Studying Replacements in a Minibinder for an IstB-like ATP-Binding Protein

The target is an IstB-like ATP-binding domain-containing protein from Bacillaceae, with this sequence: MTLEDKCLLAPYCSKAGNPTFCNHGCFPFTRMHGVNENGGLLAVANIPAKYKNTTLQTLPFEEDNPKAYQYIQKYAAKIEQRIDDGFGLYLFGVPSKENPKGTGTGKTTAAVAITIEYLRQRAISEAKQERSIDKEPAFFMKMAKFQNVYNSQYRGSAENKELNGDKYDSLKQKMMNVDLLVLDDIGLRGMTEAFINEVYEIIDERDTNERATIFTSNVPRDTIHTMLGEQVASRIEGMTQALPFKGKDHRKKSL
The binder is a 64-residue minibinder, and the first parent sequence is: DEEEFEVVELLFSIYEKAGDGSDKELRKLREIVAELMERYSGNDYLYKRANQVYRYIDHLLIMR

Here is the predicted structure of the unmutated complex.
């Protein structure tokens, strides 16, 4: 597999495939993909490895969700503008007889594909000297992982608590400040009031500063208040367009 | 440019050390990279290269 084959910027590059320029010294490639897939925009955005090849063109859910698919394509066609305007999405699963839990319908895949498209466009804009990248443009965070980082502040030795407190503070600031935040699987059970207040602070900061947030959930937007409370739910409602995802679980193996 | 080549090689060295570094070592490397970002703030190419290394170290300190 050549460097050109791996490069998400290749379709927009007049030098793609020319070994004088298209080599491991190329900064746009290193910016996007890093060194040995470490440290580039894709990795720093915290995108899970299982989704690294996800694109808007390969989304698995069009047949079951043609309206959501079409909306996402239109949303992504102007992705920098959408994110700059603070325009987010609430992607949620709808239970059915064939899929009673509403899982695996493509919500997270869609959120990641949008994120990768945003990163690609930001890298292109930087390469054209039209827009700089000074901080992380995007960040993907599973809500369960965020809760675990929050809880780690209160466990272990005094040294571990202090270290984990510093990590939590840094994570919270990143989640408040990135241009695009994806909060994956937000309908957790057993969240404490204290943790919900932390979620509120992040969401309120992003809403106040018109920063785009994409949520994925197995509960509809109009019922998320039962998990996160009325204040958080009200902010999410004002920040997002809700998109239902139905149909089969694309993660299940067929016989 | 010979200076640009030397700075890029230094940044690759820091990048590699960061992958195996302790949190204490990462904070020191991040400070070095921040100084390079300041020193080369007038050189768009070197600034962008240093910024990438800074973001990688910052990510490691938060998520590792």
């Amino acid at each position: 597999m050549t460097l050109e084959d791996k490069c998400l910027l290749a379709p927009y590059c007049s030098k793609a495939g020319n070994p004088t320029f298209c080599n491991h010294g190329c900064f746009p490639f290193t910016r996007m993909h890093g060194v040995n897939e470490n440290g580039g925009l894709l990795a720093v955005a915290n995108i899970p490895a299982k989704y690294k090849n996800t694109t808007l063109q390969t989304l698995p859910f069009e047949e079951d969700n043609p309206k959501a698919y079409q909306y996402i394509q239109k949303y992504a066609a102007k992705i920098e503008q959408r994110i700059d305007d603070g325009f987010g999405l609430y992607l949620f699963g709808v239970p059915s007889k064939e899929n009673p839990k509403g899982t695996g319908t493509g919500k997270t895949t869609a959120a990641v594909a949008i994120t990768i498209e945003y990163l690609r466009q930001r890298a292109i804009s930087e390469a054209k000297q039209e827009r700089s990248i000074d901080k992380e443009p995007a960040f993907f965070m599973k809500m369960a992982k965020f809760q675990n980082v929050y809880n780690s502040q209160y466990r272990g030795s005094a040294e571990n608590k202090e270290l984990n407190g510093d990590k939590y503070d840094s994570l919270k600031q990143k989640m408040m400040n990135v241009d695009l935040l994806v909060l994956d699987d937000i309908g957790l059970r057993g969240m404490t009031e204290a943790f919900i207040n932390e979620v509120y602070e992040i969401i309120d900061e992003r809403d106040t500063n018109e920063r785009a947030t994409i949520f994925t959930s197995n509960v509809p937007r109009d019922t998320i208040h039962t998990m996160l409370g009325e204040q958080v739910a009200s902010r999410i409602e004002g920040m997002t367009q809700a998109l239902p995802f139905k149909g089969k679980d694309h993660r299940k193996k067929s016989l | 440019d010979e200076e640009e080549f030397e700075v890029v090689e230094l940044l690759f060295s820091i990048y590699e050390k960061a992958g195996d570094g302790s949190d204490k070592e990462l904070r020191k490397l991040r400070e070095i990279v921040a100084e390079l970002m300041e020193r080369y703030s007038g050189n768009d190419y070197l600034y962008k290269r240093a910024n990438q290394v800074y973001r990688y170290i910052d990510h490691l300190l938060i998520m590792r």
Every structure and every binding outcome discussed here was computed; nothing was measured at the bench.

The first step makes one replacement, Tyr15→Glu, in the binder's helix 1. Tyr15 lies against the target's Val35, Asn38 and Gly39, and its side chain hydrogen-bonds to the backbone of the same three residues. We are deciding which designs to keep, so should this variant be expected to bind the target worse than the parent sequence? Yes, far worse, by prediction, and the parent sequence stays. The model finds no settled placement for the variant, so no contacts can be read for Glu15. A likely reason is that glutamate gives up the aromatic ring and brings a negative charge to a patch of uncharged residues.

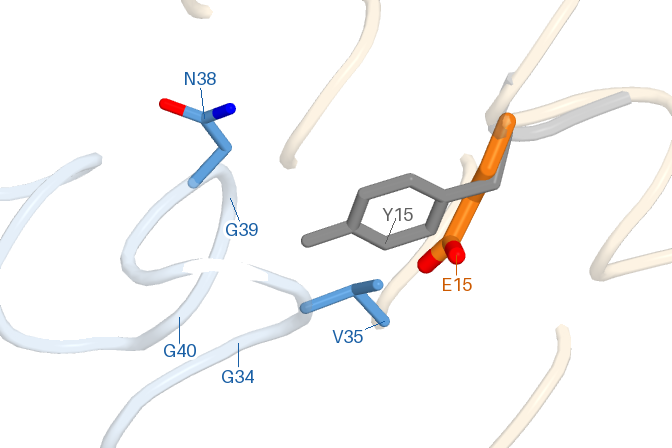
Binder replacement Tyr15→Glu laid onto the earlier design's pose, old side chain gray and new one orange, near the target's Val35, Asn38 and Gly39 in blue. Here and below, any dashes link polar atoms that lie close in one sampled model; a bond that most other predictions lack is treated as absent in the text.

The next step combines Val8→Ile in helix 1 with Gln52→Glu in helix 3. Val8 has no steady contact with the target, while the side chain of Gln52 hydrogen-bonds to the backbone of the target's Thr30. Would one anticipate this variant to bind less well than the parent sequence? No; better binding is predicted, and the pair is carried forward together. Ile8 still has no steady contact. Glu52 now rests against the target's Phe27 and Arg31 and hydrogen-bonds to the backbone of Gly40. A negative side chain beside a positive arginine is a plausible source of the gain, but the two replacements were not separated, so neither can be credited.

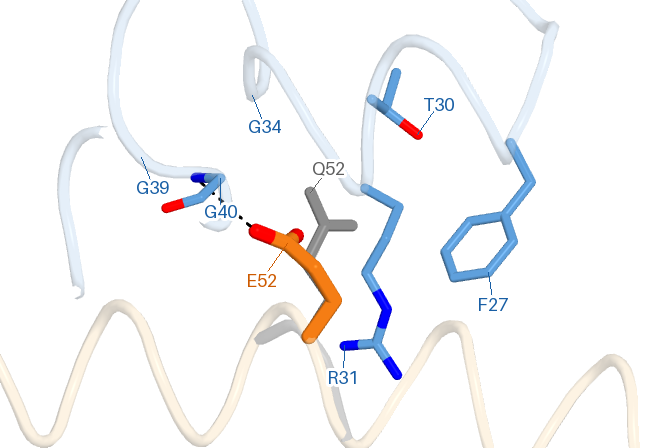
Binder replacement Gln52→Glu, with the target's Phe27, Thr30, Arg31 and Gly40.

Now Glu16→Asp in helix 1 is paired with Ile62→Ala in helix 3. Glu16 only grazes the target's Asn36, whereas Ile62 sits against Ser170 and Leu171. Is the predicted effect on affinity positive, negative or null? Negative, and strongly so; both replacements are dropped. The model does not settle on a placement, so the new contacts are unknown. Alanine offers much less greasy surface to Leu171 than isoleucine does, which may matter, but the pair leaves the blame undivided.

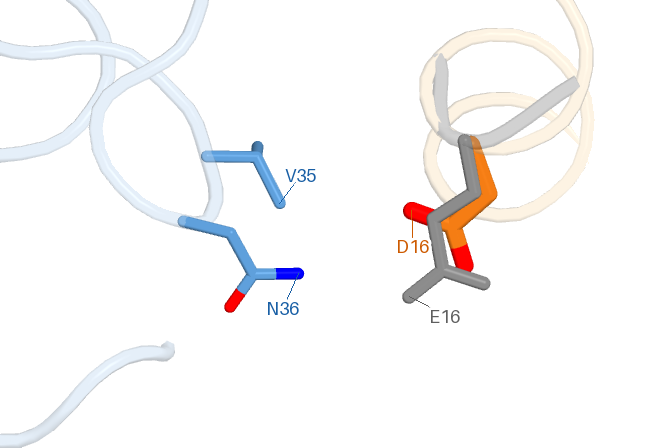
Binder replacement Glu16→Asp laid onto the earlier design's pose, with the target's Val35 and Asn36.

The following step is Arg49→Phe in helix 3. Arg49 hydrogen-bonds to the backbone of the target's Gly25 and lies along Phe27. Would the variant be expected to outcompete the parent sequence for the target? No, it would plausibly lose, by a plain margin, and Arg49 is kept. The predicted pose itself changes: Phe49 ends up against the target's Phe92, Val94 and Pro244, away from its former neighbors. Phenylalanine cannot replace arginine's polar contact with Gly25, and its greasy ring may favor a different surface.

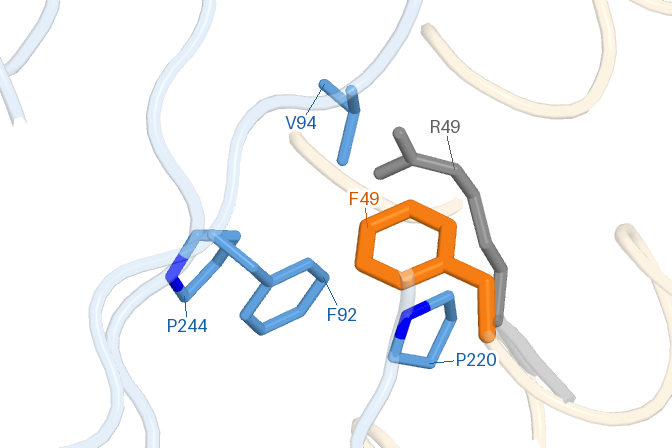
Binder replacement Arg49→Phe, with the old binder laid onto the new pose, near the target's Phe92, Val94 and Pro244.

Two helix 3 residues change next: Lys48→His and Met63→Trp. Lys48 lies against the target's Phe27 and Glu126, and Met63 against Met141. Should we expect this variant to bind worse than the parent sequence? Yes, far worse in the prediction, and neither replacement is kept. No reliable placement emerges. Histidine is shorter than lysine and usually less positively charged beside Glu126, while tryptophan is much bulkier than methionine. Either could be the problem, and this step cannot say which.

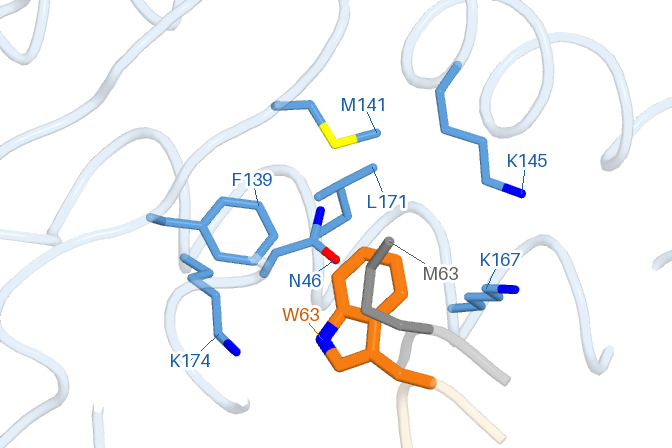
Binder replacement Met63→Trp, with the target's Phe139, Met141 and Lys145.

Another helix 3 pair follows: Glu52→Pro and Asp58→Leu. Glu52 touches the target's Phe27 and Arg31 and hydrogen-bonds to the backbone of Gly40. Asp58 sits near Glu136, negative beside negative. Would one anticipate weaker binding than the parent sequence gives? Yes, much weaker binding is predicted, and the pair is set aside. The variant has no dependable pose. Proline commonly disrupts a helix and also removes the charge facing Arg31, so it is a natural suspect, though Leu58 changed at the same time.

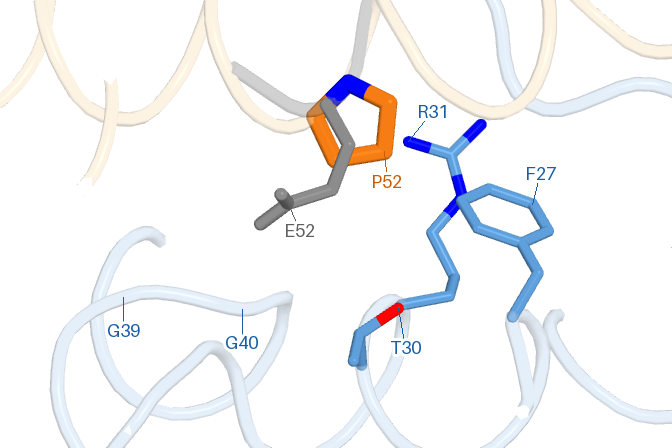
Binder replacement Glu52→Pro laid onto the earlier design's pose, with the target's Phe27, Arg31 and Gly40.

Asp58 now changes alone, to arginine. It has the same uncomfortable neighbor, the target's Glu136. Is the predicted effect of Asp58→Arg positive, negative or null? Negative, by a large margin, so Asp58 stays. Yet Arg58 does form a salt bridge with Glu136, and the binder's Glu16 gains a hydrogen bond to the target's Asn36. Among the losses, Tyr15 no longer hydrogen-bonds to the backbone of Asn38, and Arg55 no longer touches Val44 or Glu136. These shifts do not clearly explain so large a drop.

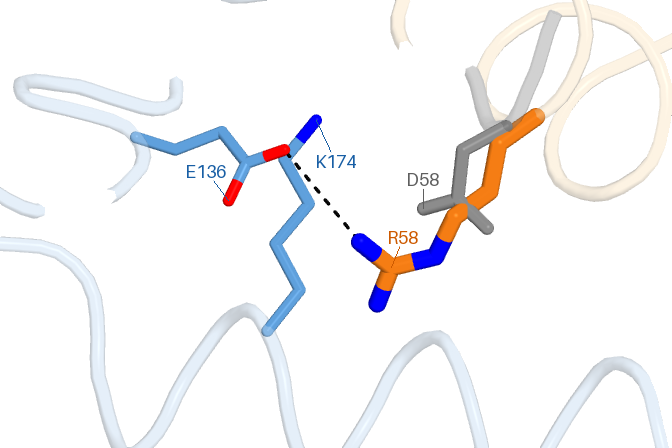
Binder replacement Asp58→Arg, with the target's Glu136 and Lys174.

The same position is tested with a neutral side chain, Asp58→Leu, which removes the like charge near the target's Glu136. Would this variant plausibly outcompete the parent sequence? No, it is predicted to lose badly, and Asp58 stays again. Leu58 makes no steady contact with the target. Binder residue Tyr15 loses its bond to the backbone of Asn38, and Arg55 loses its contact with Val44. Easing a repulsion looks sensible on paper, but the contacts do not account for the result. It does mean that Leu58 could have sunk the earlier pair without any help from Pro52.

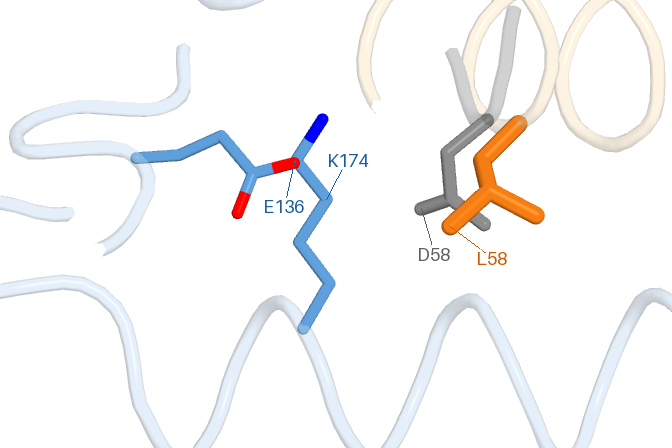
Binder replacement Asp58→Leu, with the target's Glu136 and Lys174.

Next come Arg55→Ser and Tyr56→Val, neighbors in helix 3. Arg55 lies against the target's Val44 and Glu136 and forms a salt bridge with Glu136; Tyr56 covers Asn38 and Gly39. Should this variant be expected to bind worse than the parent sequence? Yes, far worse, according to the model, and both are rejected. Ser55 touches only Glu136, and Val56 only Gly39. Elsewhere, Glu52 gains a salt bridge with Arg31, but Lys48 leaves Phe27 and Glu126. Two large side chains have given way to smaller ones, so lost surface and lost charge pairing are the likely reasons, in unknown shares.

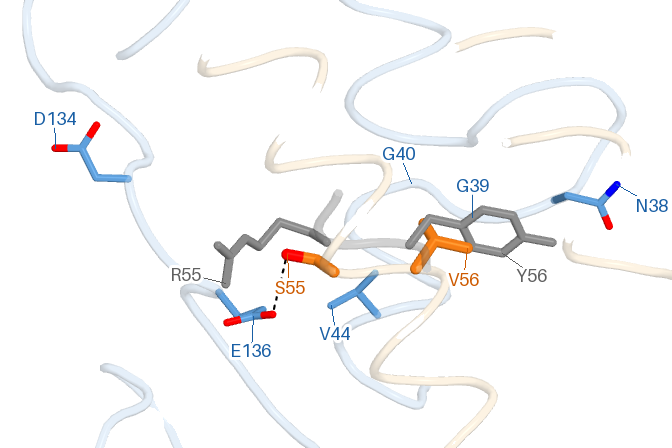
Binder replacements Arg55→Ser and Tyr56→Val, with the target's Asn38, Gly39, Val44 and Glu136.

A single replacement follows, Glu52→Asp, which keeps the charge but shortens the side chain. Glu52 touches the target's Phe27 and Arg31 and hydrogen-bonds to the backbone of Gly40. Would one anticipate this variant to bind less well than the parent sequence? No; better binding is predicted, and Asp52 joins the parent sequence. Asp52 lies against Arg31 and forms a salt bridge with it. Binder residue Tyr45 now meets Phe27, though Tyr15 loses some contacts with the target's loop. The direct pairing of opposite charges is a reasonable explanation for the gain.

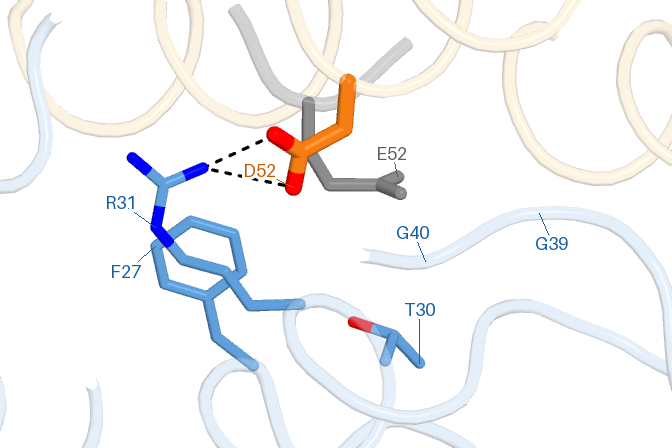
Binder replacement Glu52→Asp, with the target's Phe27, Arg31 and Gly40.

With the parent sequence changed, Tyr15→Glu is tried again. Tyr15 now rests against the target's Val35, without the backbone hydrogen bonds it had at first. Is the predicted effect positive, negative or null? Negative, and again large, so Tyr15 remains. No trustworthy pose appears for the variant. As before, the likely cause is a charged side chain standing where an aromatic one met Val35.

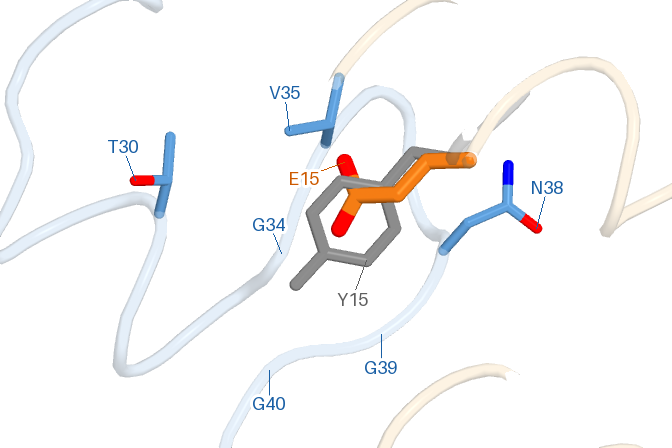
Binder replacement Tyr15→Glu laid onto the earlier design's pose, with the target's Val35, Asn38 and Gly39.

Arg49→Phe also returns. Arg49 now hydrogen-bonds to the target's Thr30 as well as to the backbone of Gly25, and still lies along Phe27. Would the variant be expected to outcompete the parent sequence? No, it plausibly loses by a plain margin, and Arg49 is kept. This time Phe49 touches Phe27 and Val35. Even with greasy neighbors, it cannot make arginine's hydrogen bonds, which fits both tests of this replacement.

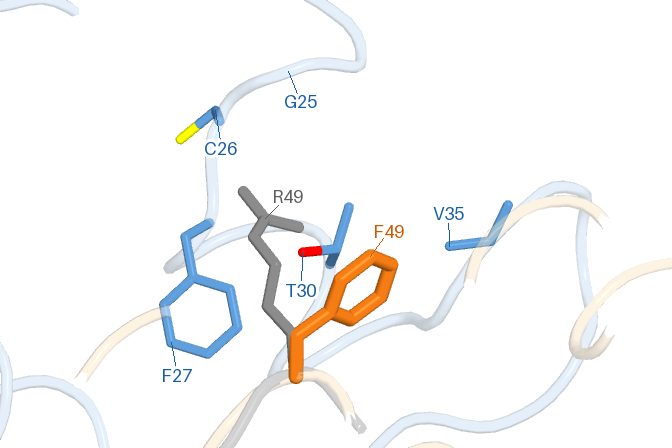
Binder replacement Arg49→Phe, with the target's Gly25, Phe27, Thr30 and Val35.

Turn to helix 1 and Phe12→Met. Phe12 lies against the target's Gly25 and Val35. Should we expect the variant to bind worse than the parent sequence? No, about the same is predicted, and the parent sequence is left unchanged. Met12 merely brushes Val35. Tyr15 regains hydrogen bonds to the backbone of Asn38 and Gly40, while Lys48 loses its salt bridge with the target's Glu126. Gains and losses may roughly cancel.

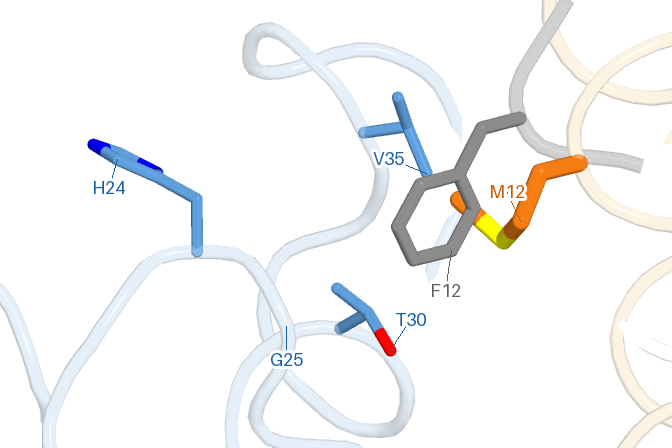
Binder replacement Phe12→Met, with the target's Gly25 and Val35.

Phe12→Met is then combined with Tyr15→Glu. In the parent sequence, Phe12 touches the target's Gly25 and Val35, and Tyr15 touches Val35. Would one anticipate weaker binding than the parent sequence gives? Yes, far weaker, by prediction, and both are dropped. The pose is too uncertain to read. Since Met12 alone made little difference and Glu15 alone was very costly, Glu15 is the probable cause.

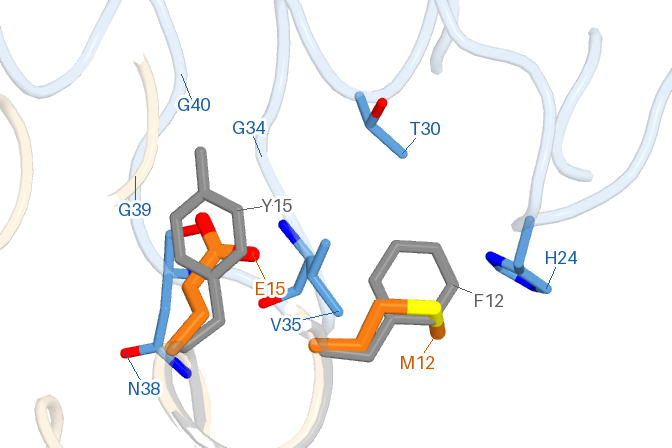
Binder replacements Tyr15→Glu and Phe12→Met laid onto the earlier design's pose, with the target's Val35, Asn38 and Gly39.

Phe12→Met appears once more, now with Asp52→Glu. Phe12 has the same two target neighbors, and Asp52 has its salt bridge with Arg31. Is the predicted effect positive, negative or null? Negative, by a plain margin; the parent sequence stands. Met12 touches Val35. Glu52 keeps the salt bridge and adds a hydrogen bond to the backbone of Gly40, so its own contacts do not explain the loss. Because Met12 alone was nearly neutral, suspicion falls on the longer acid.

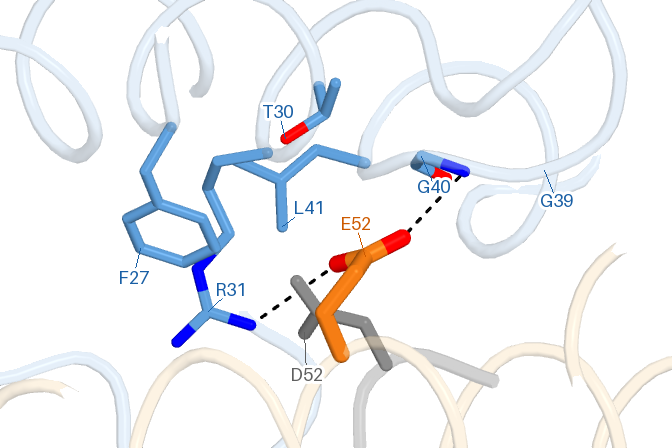
Binder replacement Asp52→Glu, with the target's Phe27, Arg31 and Gly40.

Asp52→Glu is next paired with Glu16→Arg in helix 1. Asp52 is in its salt bridge with the target's Arg31, while Glu16 scarcely reaches Asn36. Would this variant plausibly outcompete the parent sequence? No, it is predicted to lose by a plain margin, and neither replacement is kept. Arg16 finds no steady partner. Glu52 touches Phe27 and Arg31 and bonds to the backbone of Gly40, but without the salt bridge. That lost pairing may contribute, though Arg16 has not yet been judged alone.

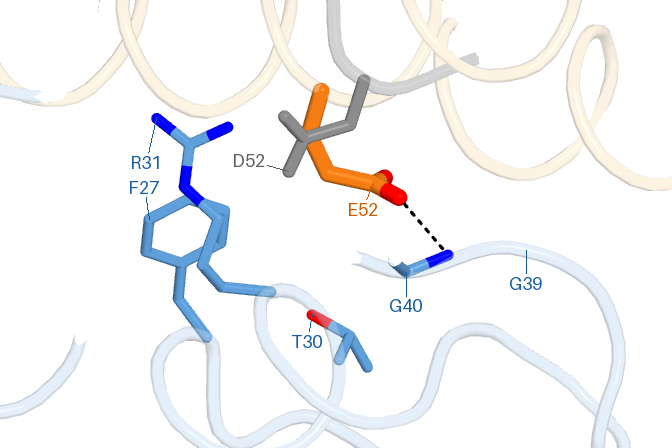
Binder replacement Asp52→Glu, with the target's Phe27, Arg31 and Gly40.

The next step is Arg55→Trp in helix 3. Arg55 lies against the target's Val44 and Glu136. Should this variant be expected to bind worse than the parent sequence? No, it should bind better, the model suggests, and Trp55 is carried forward. The new side chain covers a run of four target residues: Ile133, Asp134, Lys135 and Glu136. The broad aromatic surface of tryptophan probably suits this stretch, even without arginine's positive charge.

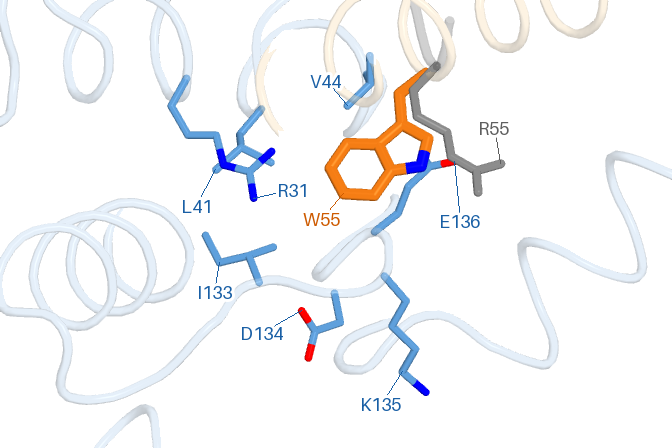
Binder replacement Arg55→Trp, with the target's Ile133, Asp134, Lys135 and Glu136.

Finally, Glu16→Arg is tested alone. In the present parent sequence, Glu16 hydrogen-bonds to the target's Asn36. Would one anticipate weaker binding? No, comparable binding is predicted, so the parent sequence stays as it is. Arg16 barely meets Asn36, which suggests that this contact carries little weight. The result also makes Glu52 the likelier culprit in the earlier pairing.

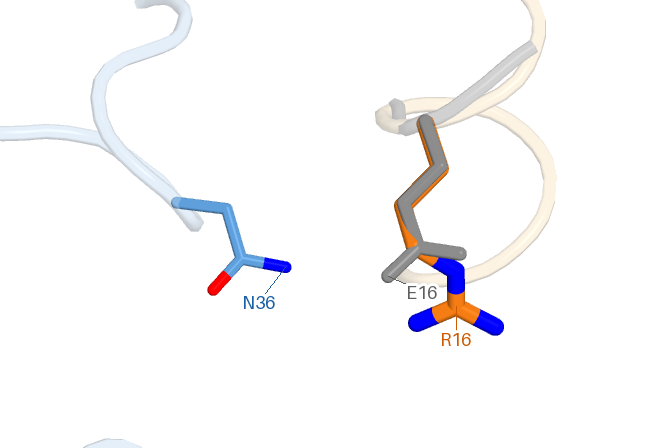
Binder replacement Glu16→Arg, with the target's Asn36.

The overall best is therefore the parent sequence that gained Trp55. It differs from the first sequence by Val8→Ile, Gln52→Asp (reached through glutamate) and Arg55→Trp, and it is predicted to bind far better than that starting point: DEEEFEVIELLFSIYEKAGDGSDKELRKLREIVAELMERYSGNDYLYKRANDVYWYIDHLLIMR

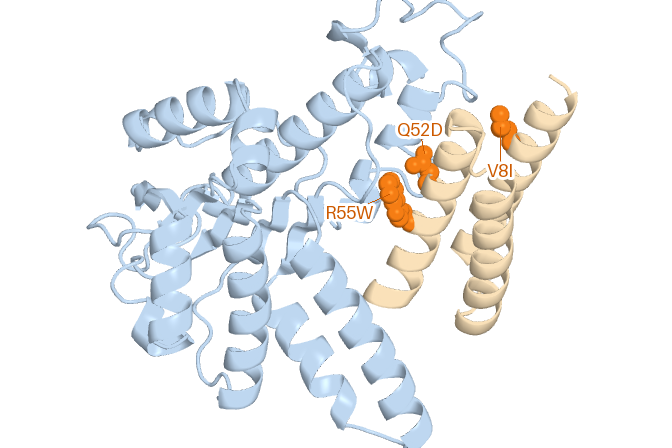
The whole final complex, target pale blue and binder pale orange, with the side chains that differ from the start shown as orange spheres.

What does this target want from a binder? The predictions favor an aromatic tyrosine at position 15, against the target's Val35 loop, and warn firmly against glutamate there. Position 12 needs a greasy side chain, with phenylalanine and methionine nearly interchangeable. At position 49, arginine, with its polar contacts to Gly25 and Thr30, is preferred to phenylalanine. Position 52 calls for an acid facing the target's Arg31, and the short aspartate looks better than glutamate. Position 55 rewards a broad aromatic side chain across residues 133 to 136. Position 58 should remain aspartate, since both arginine and leucine are predicted to be very costly, for reasons the contacts do not reveal. Position 16 tolerates a reversal of charge.

Other lessons are less certain because replacements came together. It seems prudent to keep Lys48, Tyr56, Ile62 and Met63, which all touch the target in the final model, and to avoid proline within helix 3. The broader habit to learn is to match the target's charge and greasy surface where contacts are steady, and to remember that a newly formed salt bridge, as with Arg58, does not guarantee better predicted binding.